Researcher: The target is a DUF3791 domain-containing protein from Bacillota: MMTANPILLQKKYARVIECFAKQQGLSLDEALGLFYHSEVYQLMRDGVSDMHCMSDLYLVEELRLEYTEKFLKNCQ

The starting nanobody is: QVQLQESGGGLVQAGGSLRLSCAASGFTSSIYMTGWYRQAPGKEREFVAAITRYGGTNYADSVKGRFTISRDNAKNTVYLQMNSLKPEDTAVYYCAAAVTVGGRFEQYWGQGTQVTVSS

Backbone model:
Amino acid sequence: MMTANPILLQKKYARVIECFAKQQGLSLDEALGLFYHSEVYQLMRDGVSDMHCMSDLYLVEELRLEYTEKFLKNCQ
Amino acid sequence: QVQLQESGGGLVQAGGSLRLSCAASGFTSSIYMTGWYRQAPGKEREFVAAITRYGGTNYADSVKGRFTISRDNAKNTVYLQMNSLKPEDTAVYYCAAAVTVGGRFEQYWGQGTQVTVSS
């Protein structure tokens, strides 16, 4: 079981945020807010299903899917 | 404070085409996604199509291959090109936009435009 180094985990958050921002045409502030309010972040923070061990690109895609699904399902 | 104004609805024969427009005003730089929903009489509102700021698209299975969503960033306008229209496409079509306000996801709605497809 890989033990998360706090500095490495923070660097991973930064890479995911920057990649998400670039992919989606968001400012870093917008991407930062979306990431830290996401379920993806909560799963990474809490170590659920080893989510923090997934690749940066996998996590960026999960983040994109999370917000896409929120839009699609918010019919009201 | 994002305002959405739909246009382009109307009456059209089955097999025909319409193009809907959704013009956004206000804090449009905060818009992350824009899309279309529709509601037929007696039915729940359903998702039709969406486009992200970067151009990624999503479609409901019932409209894939017939409808195309696109955007014109210079006009802050999103279009829904509806081809091969069927009577079951008859509905009020609503534009919706998801915005990032203070890192939070919020959704705004237009007033709707009627599309009626006659047989």

How does it sit?

Modeller: All structures and outcomes here come from prediction, not from an assay. Numbering is sequential along each chain, without an antibody scheme. The binder surrounds target Phe71 with Met33, Tyr37, Ala50, Ala96, Ala98, Phe105 and Gln107. At a second patch, binder Tyr32 and Tyr54 meet target Gln24, while Arg53 and Thr100 engage target Glu30.

Researcher: What happens to binding with Tyr54Ala, in CDR2?

Modeller: It is predicted to improve greatly. Alanine still rests against target Gln24, so the ring seems unnecessary, and framework Arg45 gains contact with target Cys75. This becomes the baseline, the design the next round builds on.

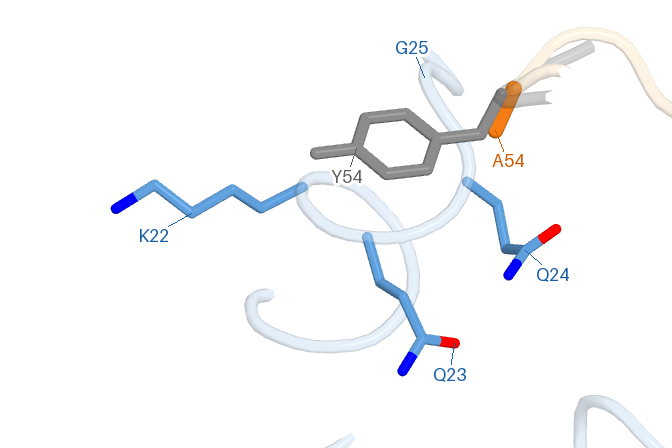
Tyr54Ala near target Gln24, with the old side chain gray, the new one orange and target residues blue. Only one of the repeated predictions is pictured each time, with dashes for its possible hydrogen bonds; a bond that most other predictions lack is treated as absent in the text.

Researcher: Should I expect Met33Asn, in CDR1, to leave binding intact or change it?

Modeller: Expect a change, much for the worse. Methionine lies against target Thr68 and Phe71, whereas asparagine yields no reliable pose. A short polar group probably suits this greasy spot poorly.

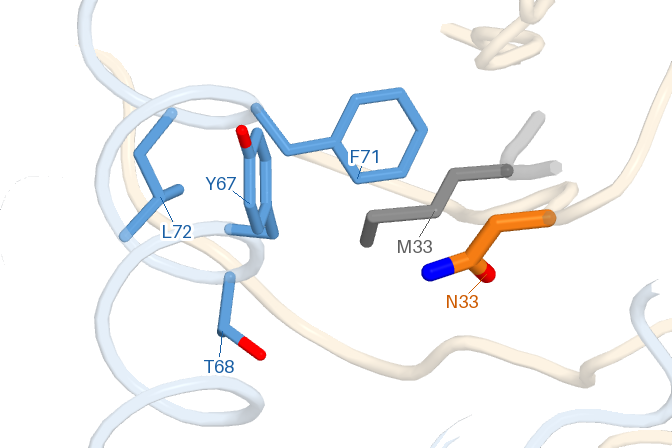
Met33Asn beside target Thr68 and Phe71.

Researcher: Say we put Arg53Gly into CDR2. Gain, loss or no real change?

Modeller: A large predicted loss. Arginine's salt bridge to target Glu30 and hydrogen bond to the target Gly25 backbone disappear, and glycine only grazes target Gln24. This baseline appears to depend on those links.

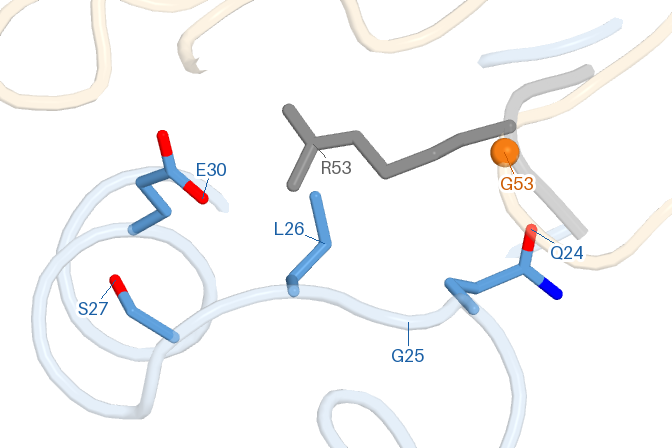
Arg53Gly near target Gly25 and Glu30.

Researcher: Would Met33Asn+Arg53Y's two substitutions, asparagine and tyrosine, bind weaker than the baseline, or stronger?

Modeller: Much weaker, by prediction. No dependable pose emerges, so contacts cannot be compared. Met33Asn is damaging alone, which leaves the tyrosine's effect unknown.

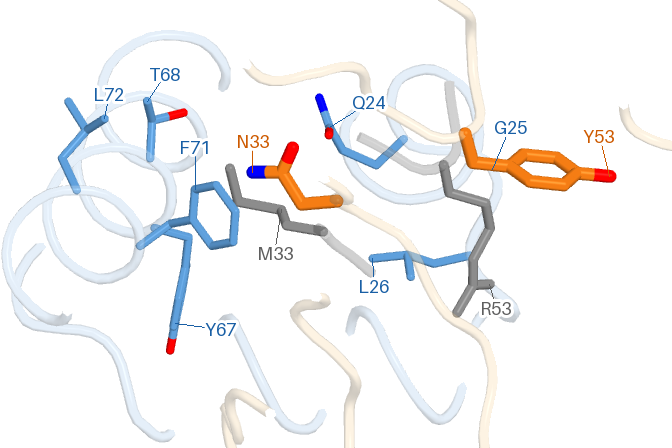
Met33Asn+Arg53Tyr with target Gly25 and Phe71.

Researcher: What happens with Thr100Asn, in CDR3?

Modeller: Predicted binding gets much weaker. Threonine hydrogen-bonds to target Glu30 and packs against it and Leu34. Asparagine keeps the Leu34 contact but bonds to Glu30's backbone and stops packing against that residue, suggesting that nonpolar contact matters here.

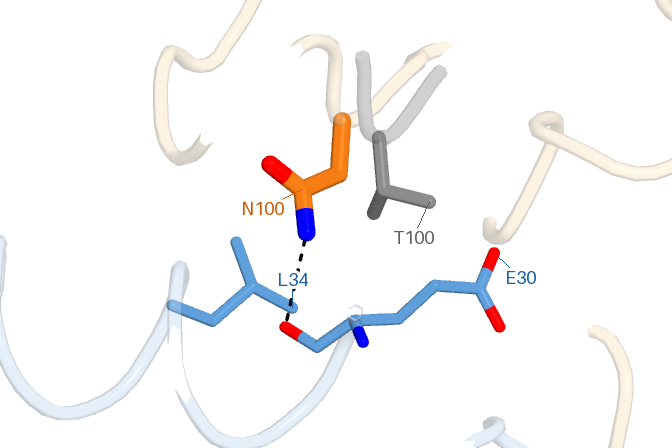
Thr100Asn beside target Glu30 and Leu34.

Researcher: Does Ala97Thr+Gly103Met, both in CDR3, leave binding intact?

Modeller: No, it is predicted to be far worse. Position 97 still hardly reaches target Phe71. Methionine keeps glycine's backbone hydrogen bond to target His37 and adds packing on target Gly33 and His37. The contacts don't explain the loss, and neither mutation is isolated.

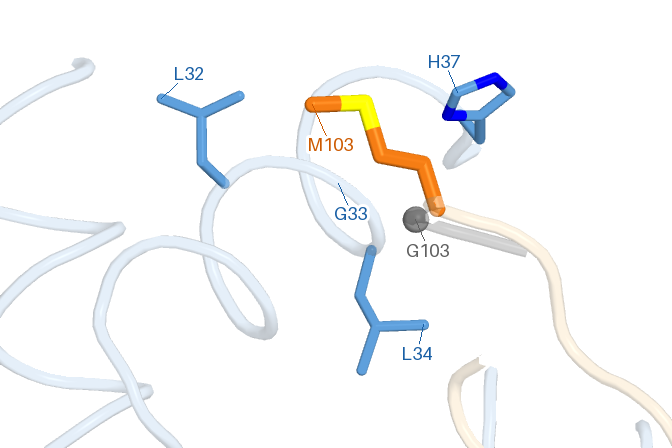
Gly103Met near target Gly33 and His37.

Researcher: Say we introduce Thr100Ile. Gain, loss or neither?

Modeller: A predicted gain, and it joins the baseline. Isoleucine gives up the hydrogen bond but still packs against target Glu30 and Leu34, although binder Phe105 loses target Phe71. Branched like threonine but wholly nonpolar, it probably better suits the leucine and the glutamate's carbon stem.

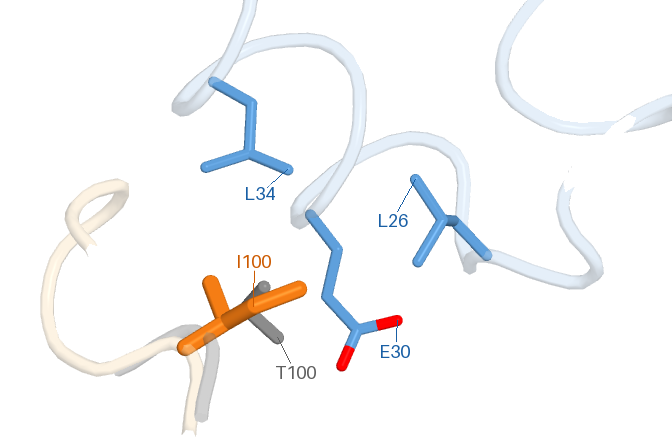
Thr100Ile among target Leu26, Glu30 and Leu34.

Researcher: Would Met33Leu+Ala54Tyr bind weaker or stronger?

Modeller: Much weaker in the prediction, with no trustworthy placement to show what becomes of the contacts with target Thr68, Phe71 and Gln24. Restoring Tyr54 undoes an earlier gain, so leucine cannot be singled out.

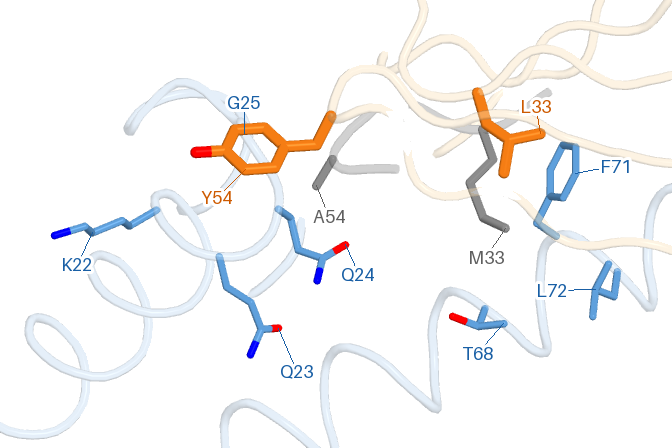
Met33Leu+Ala54Tyr with target Gln24, Thr68 and Phe71.

Researcher: What does Met33Asn do now that Ile100 is present?

Modeller: Modelled binding again gets much weaker. Asparagine touches target Phe71 but loses Thr68. Binder Ala96 also leaves Phe71, and Trp109 leaves target Gln76, so the disturbance seems to spread.

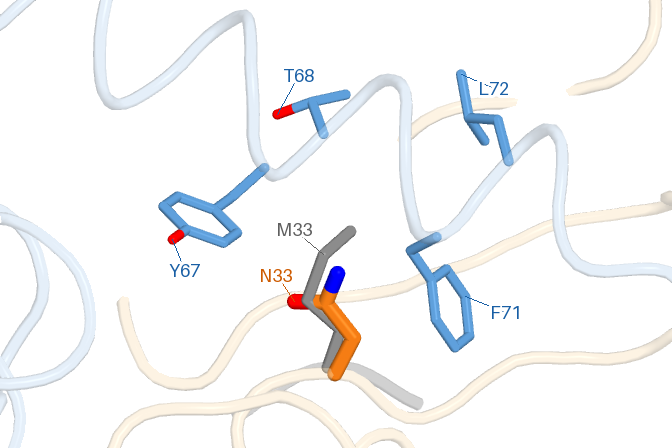
Met33Asn near target Thr68 and Phe71.

Researcher: Should Ala97Met+Ala98Phe, in CDR3, preserve binding or change it?

Modeller: The prediction is a change, far for the worse. Met97 finds no stable contact, and Phe98 meets target Phe71 as alanine does. Binder Ala96 and Gln107 lose Phe71, and Gln107 loses its bond to the target Asn74 backbone. The pair's bulk may crowd the pocket.

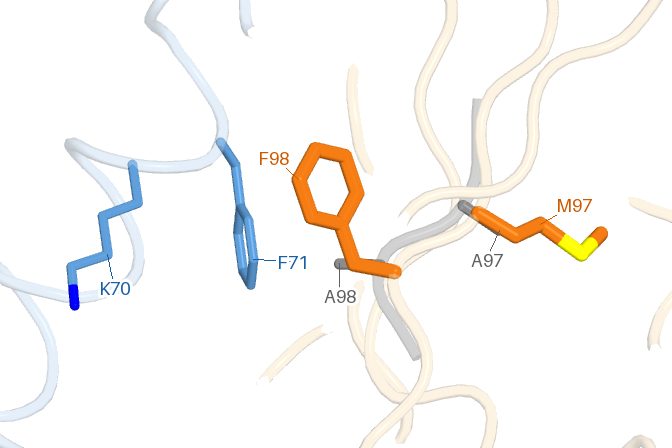
Ala97Met+Ala98Phe beside target Lys70 and Phe71.

Researcher: Suppose we make Thr34Ser+Thr52Phe, in CDR1 and CDR2. Gain, loss or neither?

Modeller: A computed gain, and both enter the baseline. Position 34 remains marginal, while 52 goes from skimming target Gln24 to packing against target Thr68. Binder Tyr32, Met33 and Phe105 pick up target Leu34, Tyr67 and Phe71 respectively, though some other contacts go. The ring plausibly fills space, but the credit belongs to the pair.

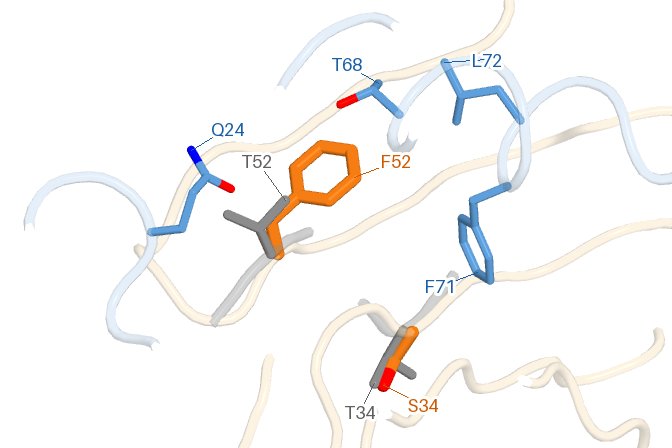
Thr34Ser+Thr52Phe with target Gln24, Thr68 and Phe71.

Researcher: On this baseline, would Met33Asn bind weaker or stronger?

Modeller: Much weaker is still the prediction. Asparagine keeps target Phe71 but loses Tyr67, and binder Tyr32 and Ala54 stop packing against target Gln24. New contacts with target Leu72 and Asn74 apparently cannot compensate.

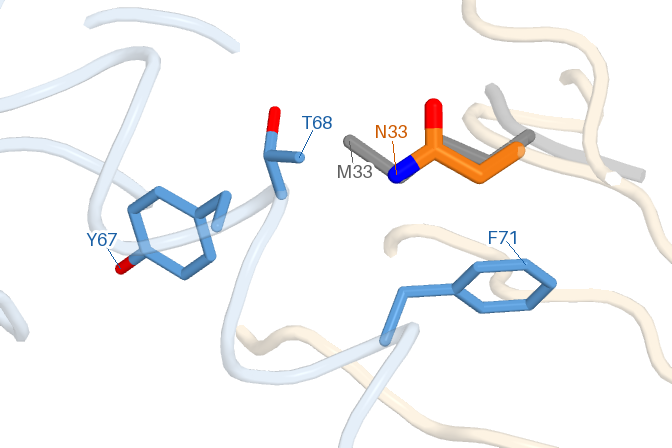
Met33Asn beside target Tyr67 and Phe71.

Researcher: What happens if we go with Gln107Thr, in CDR3?

Modeller: Predicted binding is roughly unchanged, so the baseline stays. Glutamine contacts target Phe71 and hydrogen-bonds to Asn74, while the shorter threonine scarcely reaches either. Binder Trp109 gains contact with Asn74, perhaps offsetting that.

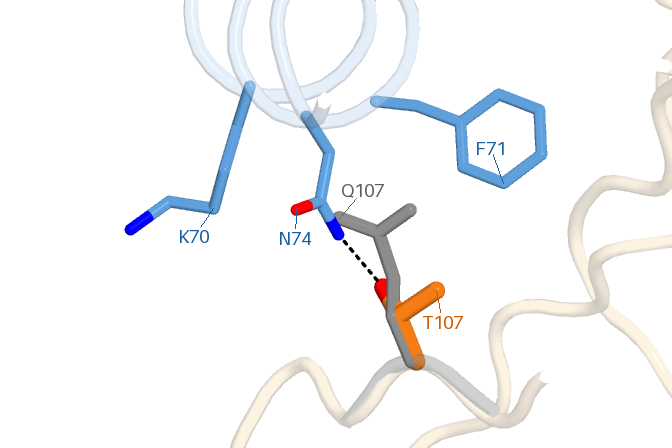
Gln107Thr near target Phe71 and Asn74.

Researcher: Should I expect Arg53Gly to change binding on this baseline?

Modeller: Expect it to stay about intact, though the mutation isn't kept. The links to target Gly25 and Glu30 vanish again, but binder Phe52 now reaches target Leu72, and Ile100 reaches target Leu26. That packing may cover a loss that is costly in the earlier design.

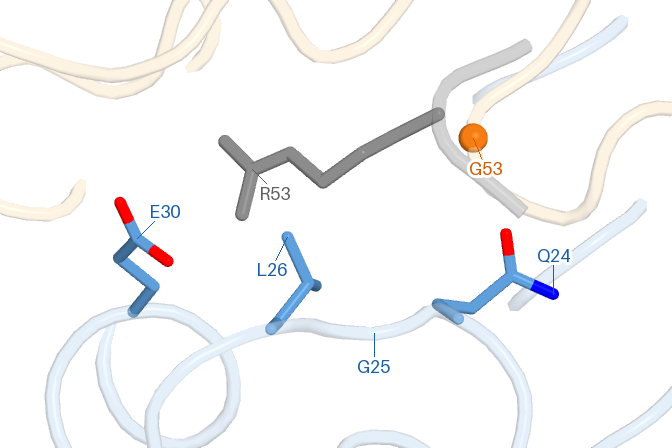
Arg53Gly with target Gly25, Leu26 and Glu30.

Researcher: Say we put Gly102Asn into CDR3. Gain, loss or no real change?

Modeller: No real predicted change, and glycine stays. Either residue merely brushes target His37, as fits a position at the interface's edge.

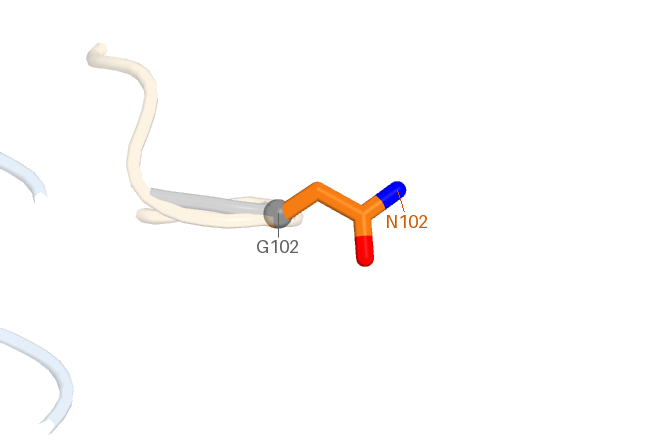
Gly102Asn, with no target residue close enough to draw.

Researcher: Would Met33Arg bind weaker or stronger?

Modeller: Much weaker, as modelled. Arginine retains target Phe71 but loses Tyr67, and binder Tyr32 and Ala50 shed packing contacts. Burying a charge here is probably costly.

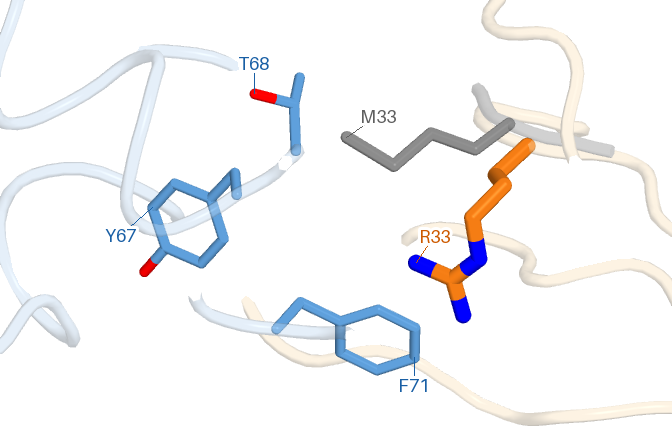
Met33Arg beside target Tyr67 and Phe71.

Researcher: And what happens with Met33Ile?

Modeller: Predicted binding hardly moves, and methionine stays. Isoleucine also keeps target Phe71 and loses Tyr67, while binder Tyr37 regains packing on Phe71. Nonpolar character therefore seems more important than reaching Tyr67.

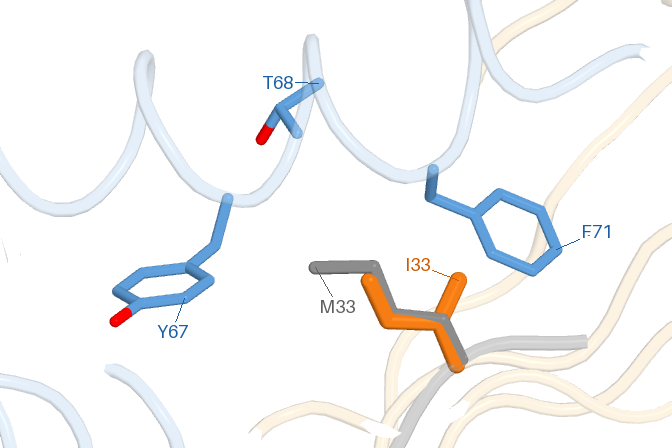
Met33Ile beside target Tyr67 and Phe71.

Researcher: Does Tyr32Lys+Arg53Leu, in CDR1 and CDR2, leave binding intact or change it?

Modeller: It changes predicted binding for the worse. Lysine takes over the salt bridge to target Glu30 and keeps Leu26, but loses tyrosine's hydrogen bond to target Gln24 and its packing there and on Leu34. Leu53 makes little contact. Relocating the charge apparently doesn't replace what the pair gives up.

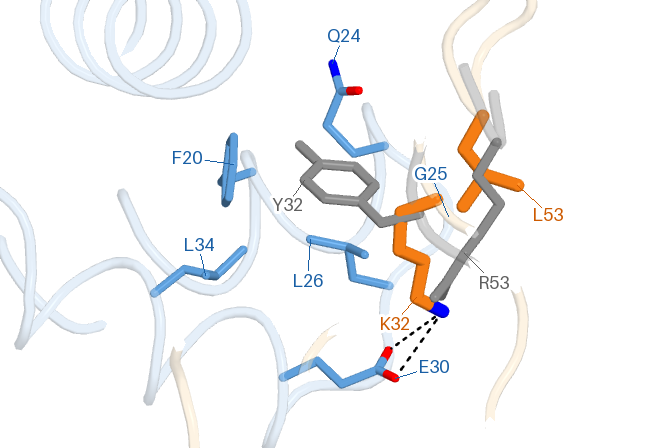
Tyr32Lys+Arg53Leu among target Gln24, Leu26 and Glu30.

Researcher: Say we introduce Ile100Phe. Gain, loss or neither?

Modeller: A large predicted loss. The ring keeps target Glu30 but trades target Leu34 for Gly33, and binder Tyr32 and Met33 lose packing. It is probably too bulky to sit where isoleucine does.

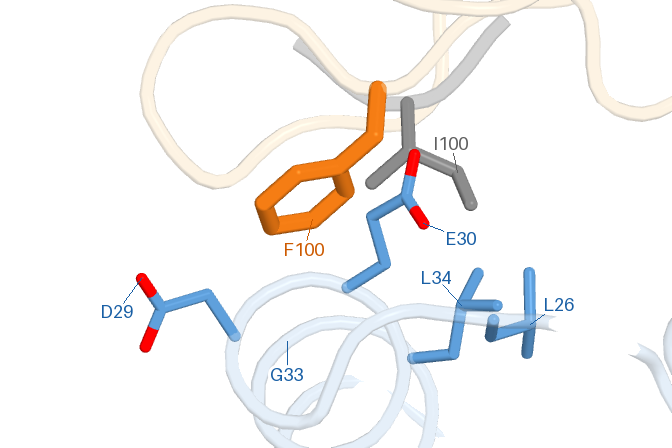
Ile100Phe near target Glu30, Gly33 and Leu34.

Researcher: Which design comes out best?

Modeller: Thr34Ser+Thr52Phe+Tyr54Ala+Thr100Ile, predicted to bind far better than the start, with a confidently modelled interface: QVQLQESGGGLVQAGGSLRLSCAASGFTSSIYMSGWYRQAPGKEREFVAAIFRAGGTNYADSVKGRFTISRDNAKNTVYLQMNSLKPEDTAVYYCAAAVIVGGRFEQYWGQGTQVTVSS

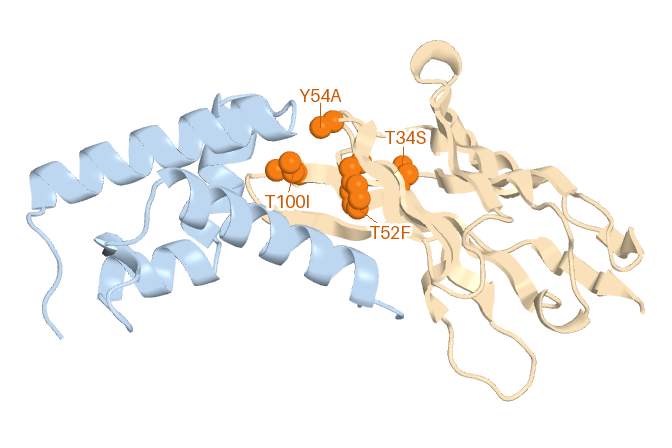
The final complex, with the target pale blue, the binder pale orange and side chains that differ from the start as orange spheres.

Researcher: So what does this target want from a binder?

Modeller: The predictions favor a nonpolar pocket around target Phe71: methionine or isoleucine at binder position 33, with Phe105 and the small Ala50, Ala96 and Ala98 retained. At the second patch they favor a small residue at 54 against target Gln24, and a medium, branched hydrophobe at 100 against target Glu30 and Leu34. Binder Phe52, on target Thr68, is favored together with Ser34.

Binder Tyr32 seems worth keeping, Arg53's value depends on the surrounding design, and positions 102 and 107 tolerate the mutations tried. The predictions argue against polar or charged residues at 33, asparagine or phenylalanine at 100, and enlarging 97 together with 98 or 103.